# Fitting a minibinder to an Hsp90 activator homologue

How can a small helical protein cover greasy side chains and exposed backbone while accommodating the acidic groups around them? That is the problem posed by this site on an alphaproteobacterial protein, the Activator of Hsp90 ATPase homologue 1/2-like C-terminal domain-containing protein.

Target sequence: MANFETLILERDIACAPEHLFHVLTDRELRQKWSAPNDESVVTIEEYDCRAGGREETRCGPKEAPEFNTASLFHIVTPDFLSFTETLVVGGQIISISLCGHEISKSGTGSRLRVTLQITSIIGPDLFKDYRNGWSAALDNLSALAAGHGHSSQVVHFDHT

Starting 64-residue minibinder: MTQYIAMIIRAIRSEPLTPENEAEFAGLVRELEDLERRGASDSEFAALDKRFPALFKKVQAQNQ

Predicted starting complex, target first:
Amino acid sequence: MANFETLILERDIACAPEHLFHVLTDRELRQKWSAPNDESVVTIEEYDCRAGGREETRCGPKEAPEFNTASLFHIVTPDFLSFTETLVVGGQIISISLCGHEISKSGTGSRLRVTLQITSIIGPDLFKDYRNGWSAALDNLSALAAGHGHSSQVVHFDHT
Amino acid sequence: MTQYIAMIIRAIRSEPLTPENEAEFAGLVRELEDLERRGASDSEFAALDKRFPALFKKVQAQNQ
């Protein structure tokens, strides 16, 4: 039975919007930040980040990276990236998503808003995995974009 | 435990399971729960990184 959910994650990132777009879309940098932890790997096998272009990855645990993604980019502009993605394991689609990345200027840095509209084929508990994985990936992205600088979260900065 | 392994566990639960596969799955889940309870290291979880995917492939093949 299919389940549907929308997830929204936001980050304030200490870099210019143009640099954030570069980190989001550069094949090598994207491969680095999209792996959520040290026990995981993401390998981009096909990549054409433009409207109508495709992305294909192999990903998962380092010891058994048996997940595949297949994505189609719909909109690629300096302030908005939109793509659809299928997530496959064992030859079976387990989810389909529409992802949007909105980049805007925020003070001397940038704000990134990620909206995921997800169809789960394997039950509603999958949405926790999406939230945890994307949250970790966005923390990696923030650190990479800021050059080992500060990680930021929505509306909250810890100054102590 | 990685979110990838969590996703595979959910995929296995979404499939019809034979009694043999149910027993194997329950055993793997019990091992995982024990590692989690002990606060085990990532290297101690690594053996499960292969066993859950292998079970999922077997389950899928049997449900063809």

All structures and binding changes here are computational predictions, not experimental observations. Each mutant is made from, and compared with, the incumbent, the best design so far. Residues belong to the binder unless marked as the target's.

## E15->Y

What does an aromatic ring do in place of this loop glutamate? Computed binding goes down. E15 only grazes target Q92, and the mutant cannot be placed reliably, so the contacts leave the loss unexplained.

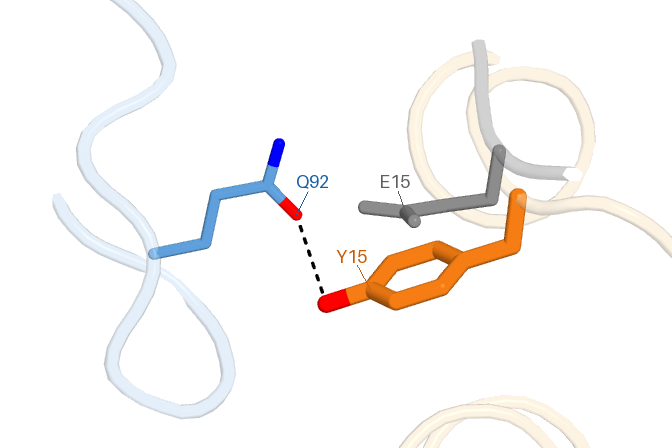
E15->Y beside target Q92, with the old side chain gray, the new one orange and target residues blue. Each close-up shows one of several predicted models, with close polar atoms joined by dashes; the text follows the consensus of the predictions, so the two can differ.

## I5->F

How does a larger hydrophobe fare here on helix 1? Computed binding goes down. I5 rests against target P61, whereas the mutant has no dependable bound structure. The rigid ring may fit poorly where a branched chain sat.

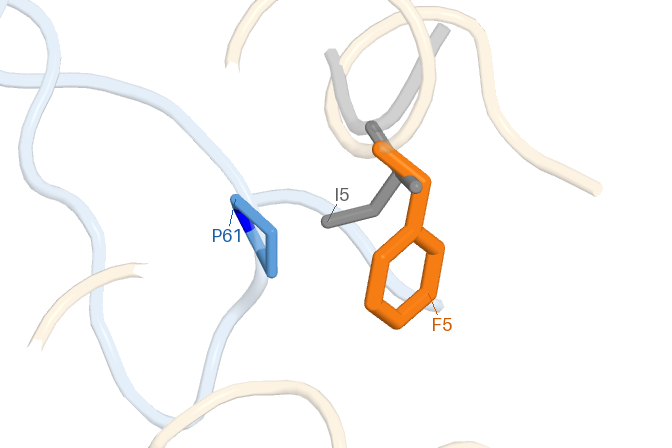
I5->F with target P61.

## P53->I

What follows from replacing a proline in helix 3 with isoleucine? Computed binding holds about level, and the incumbent stays. The side chain's contact moves from target A64 to E66. Elsewhere, K57 reaches target G90 while Q60 loses its hydrogen bond to that residue's backbone, so gains and losses may cancel.

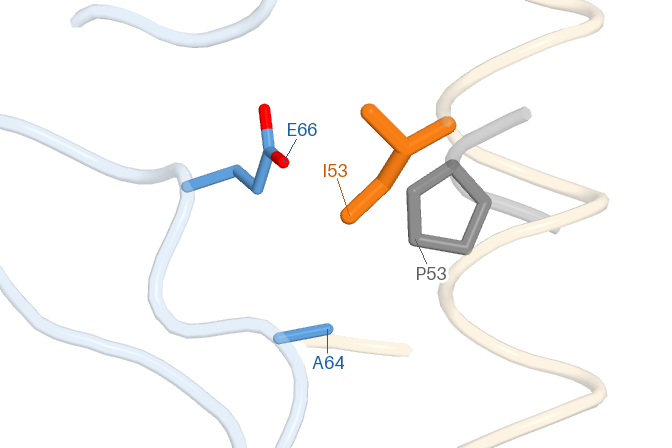
P53->I with target A64 and E66.

## M7->L

Can leucine stand in for methionine on helix 1? Computed binding goes down. M7 lies against target F67, L87, L126 and D129, a mostly greasy patch. The mutant's placement is uncertain, but a shorter, branched chain plausibly lacks methionine's reach.

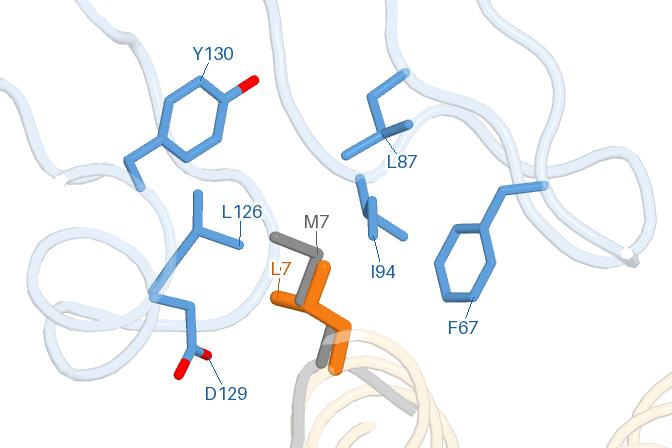
M7->L with target F67, L87, L126 and D129.

## Y4->H

What happens with a smaller, more polar ring on helix 1? Computed binding goes down sharply. Y4 spreads across target P36, S40, C59, G60, P61 and F67. Histidine yields no convincing complex, perhaps because it matches these proline and phenyl rings less well.

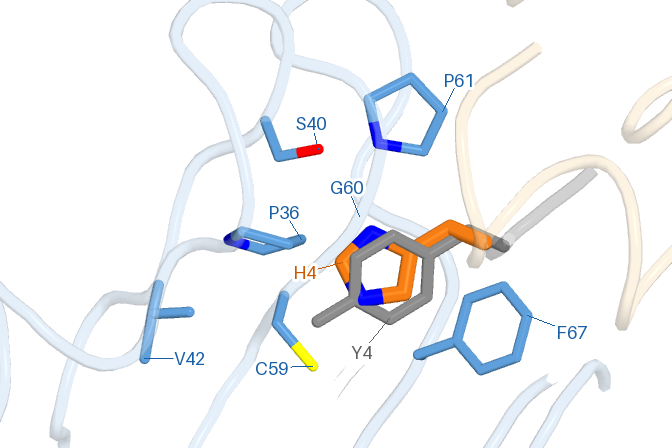
Y4->H with target P36, S40, P61 and F67.

## Q3->D

How does an acid fare near the start of helix 1? Computed binding goes down. Q3 touches target G133, and the mutant's contacts cannot be assigned. Repulsion from nearby target D129 is one possible cause.

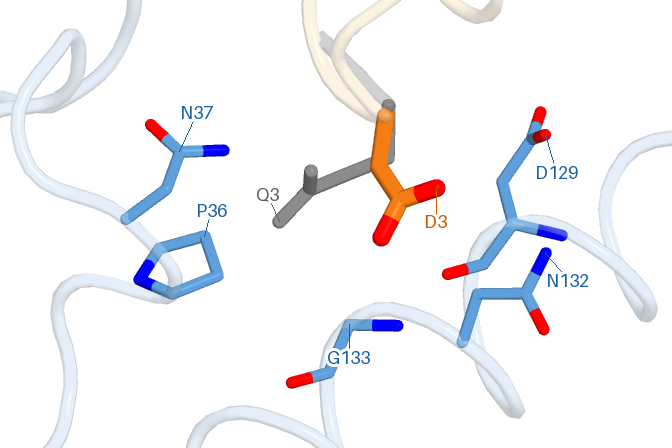
Q3->D with target P36, D129 and G133.

## Y4->L/R10->D

What comes of pairing an aliphatic swap with a charge reversal? Computed binding goes down, with no trustworthy bound arrangement. Helix 1 gives up both the tyrosine ring and R10's salt bridges to target D125 and D129. An aspartate would likely repel those acids, but neither mutation's share is isolated.

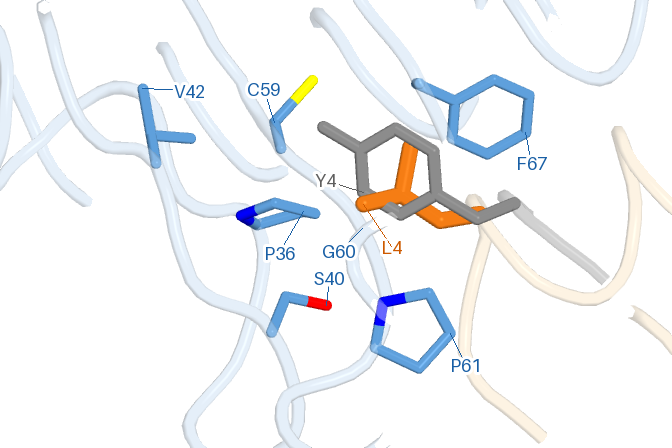
Y4->L with target P36, S40, P61 and F67.

## M7->W

How does tryptophan compare with methionine? Computed binding goes down steeply. M7's packing around target F67 and L126 gives way to an unresolved fit. Since leucine also loses, shape and flexibility probably matter here beyond greasiness.

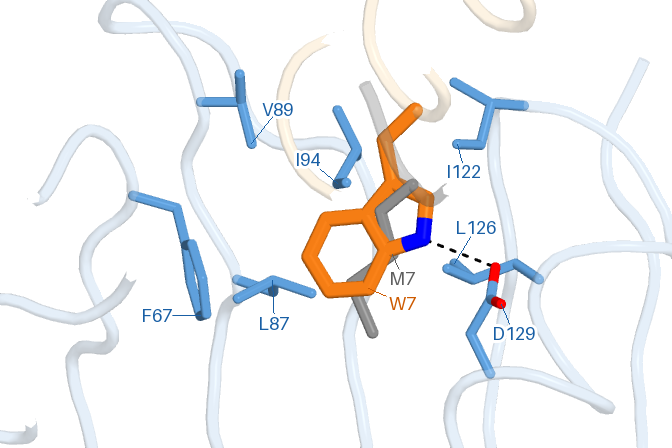
M7->W with target F67, L87 and L126.

## Y4->Q

Can a flexible amide take the tyrosine's place? Computed binding goes down by a wide margin, and no clear binding mode emerges. Glutamine can form hydrogen bonds, but presumably cannot replace the broad face that Y4 lays on target G60, P61 and F67.

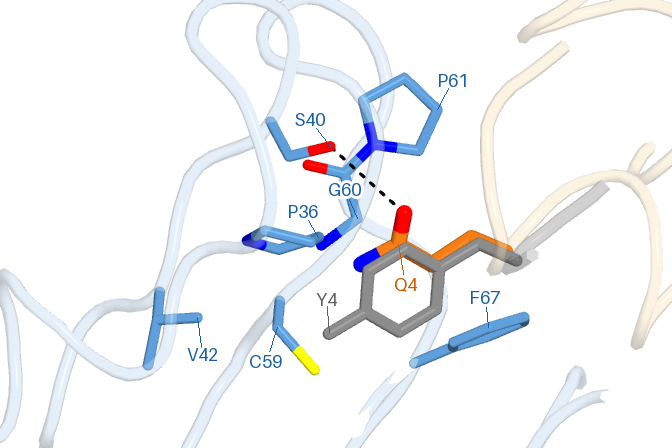
Y4->Q with target G60, P61 and F67.

## Y4->R

What about a long, positive side chain there? Computed binding again goes far down. Arginine cannot be positioned with confidence. Bringing a charge against target P61 and F67, where tyrosine packed, may cost too much in lost hydration.

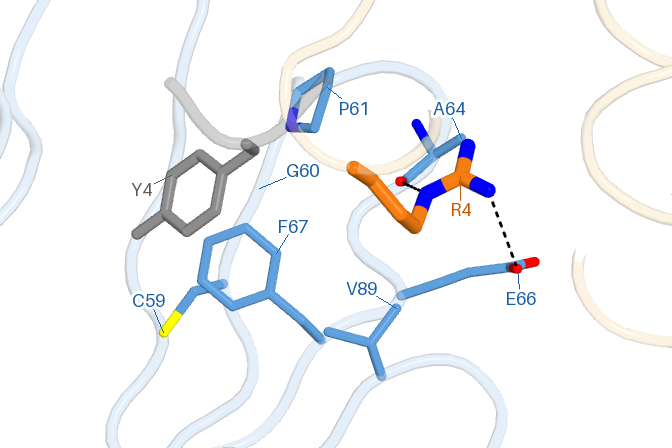
Y4->R with target P61, E66 and F67.

## D49->M/P53->V

What do two hydrophobic substitutions on helix 3 do? Computed binding goes up greatly, and this mutant becomes the incumbent. D49 touched only target P61, while M49 also reaches target E66 and F67. V53 trades target A64 for E66 and V89, and on helix 1, Y4 gains a hydrogen bond to target S40.

Methionine plausibly extends the nonpolar packing while removing an acid from an acidic neighbourhood, and valine restores the backbone NH that proline lacks. The neutral P53->I result hints that position 49 matters more, but neither mutation is tested alone.

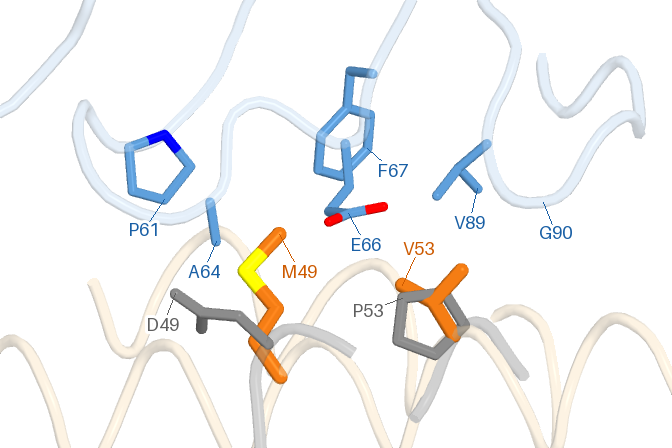
D49->M/P53->V, with the old binder laid onto the new pose, beside target P61, A64, E66, F67 and V89.

## A11->F

What happens when a small helix 1 residue grows a ring? Computed binding goes down heavily. A11 barely reaches target I94 and I122, while F11 presses on both and on target F67, V89 and L126. However, M7 loses target L126, K57 loses target G90, and Q60 loses its hydrogen bond to target Q92. The ring may win its contacts by displacing others.

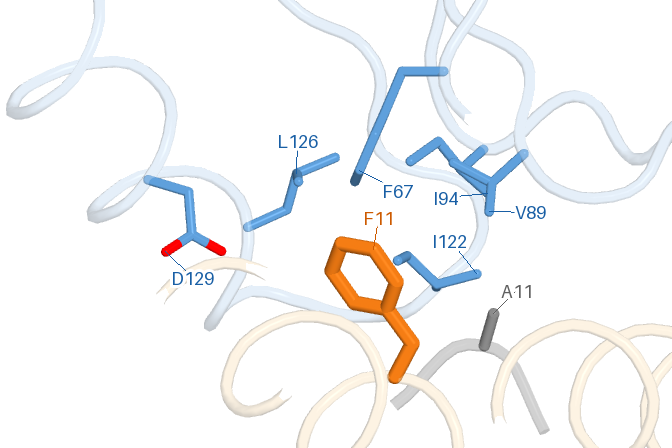
A11->F with target F67, V89, I94, I122 and L126.

## Y4->A

What is the effect of trimming tyrosine to a methyl group? Computed binding goes down. Alanine still touches target P61 and F67, but loses target G60 and the hydrogen bond to target S40. The drop is smaller than with histidine, glutamine or arginine, suggesting that polar replacements cost most, although the incumbent now differs.

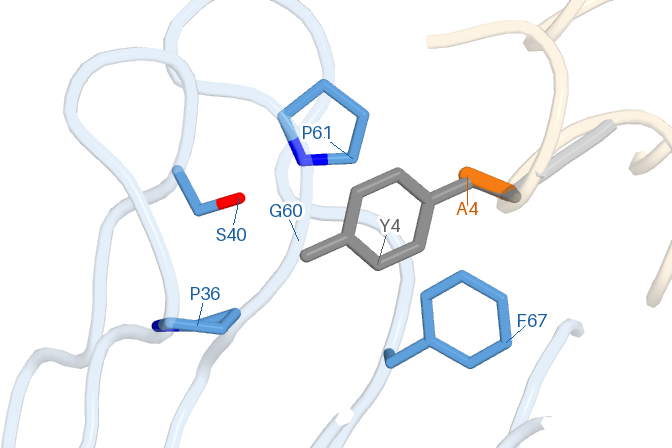
Y4->A with target S40, G60, P61 and F67.

## Q3->I

How does a branched hydrophobe fare at position 3? Computed binding goes up strongly, and I3 joins the incumbent. Q3 by now only brushes target D129, whereas isoleucine sits against target P36. Y4 gains target P36 and C59, and M7 gains target L87. Better nonpolar packing seems to outweigh the losses, which include Y4's hydrogen bond to target S40.

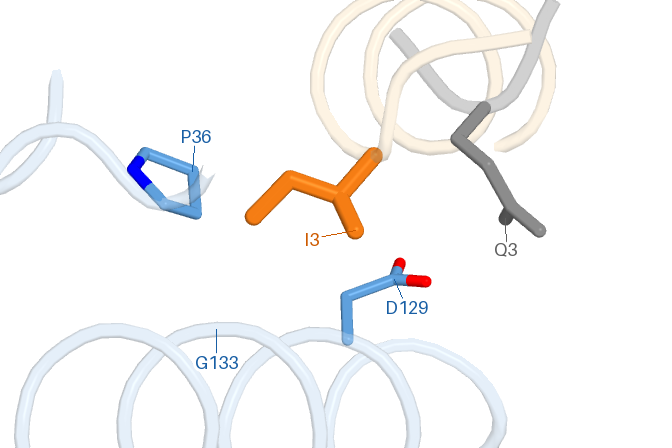
Q3->I with target P36, D129 and G133.

## A46->L/V53->N

What if helix 3 takes more bulk at one position and an amide at another? Computed binding goes down severely. A46 lay against target E63 and V53 against target E66, but the mutant finds no reliable seat. Leucine may crowd the target loop, or asparagine may weaken the helix; the pair cannot separate these effects.

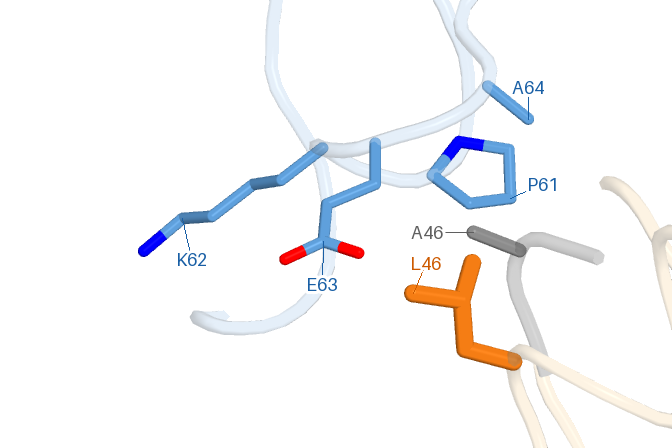
A46->L with target P61, K62, E63 and A64.

## T2->N

What does an amide do in the loop before helix 1? Computed binding goes up, and N2 is carried forward. T2 only skims target E39, S40 and P61. Asparagine hydrogen-bonds to target S40 and rests on target P61, probably because its polar group reaches farther.

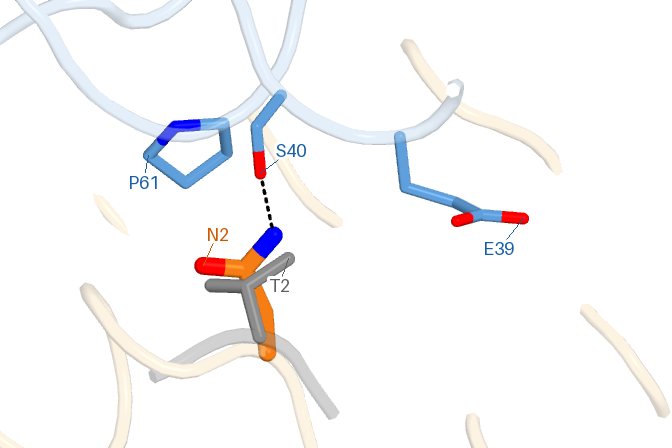
T2->N with target E39, S40 and P61.

## M7->L/R10->Y

How do leucine and tyrosine fare together on helix 1? Computed binding goes down. L7 keeps target F67 and L126 but loses target L87 and D129. Y10 adds packing on target I122 and L126 and hydrogen-bonds to target D129, yet forfeits arginine's salt bridges. M7->L alone lost in the starting design, so tyrosine's own effect remains uncertain.

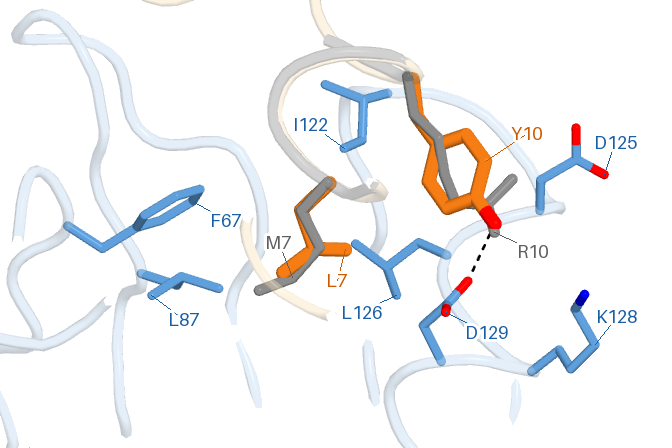
M7->L/R10->Y with target F67, L87, I122, D125, L126 and D129.

## What this target wants

The best design carries T2->N/Q3->I/D49->M/P53->V, and its computed binding is far above that of the start.

Final sequence: MNIYIAMIIRAIRSEPLTPENEAEFAGLVRELEDLERRGASDSEFAALMKRFVALFKKVQAQNQ

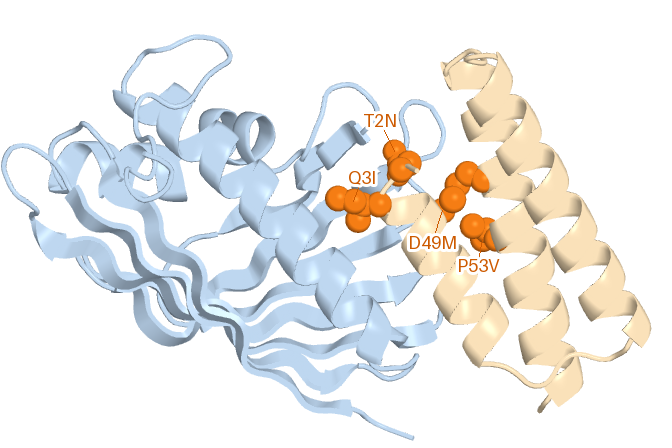
The final complex, with the target pale blue, the binder pale orange and side chains that differ from the start as orange spheres.

The predictions favor a nonpolar centre on helix 1: isoleucine at 3 against target P36, tyrosine at 4 across target P61 and F67, and flexible methionine at 7 reaching target L87 and L126. On helix 3, they favor methionine at 49 together with valine at 53. Polar groups suit the rim, where N2 bonds to target S40 and R10 pairs with target D125 and D129, though R10 is never varied alone.

They disfavor replacing Y4, especially with polar residues, as well as leucine or tryptophan at 7, an acid at 3, aromatic rings at 5, 11 or 15, and the A46->L/V53->N pair. Extra contacts are not enough by themselves: the side chain apparently has to suit the space available.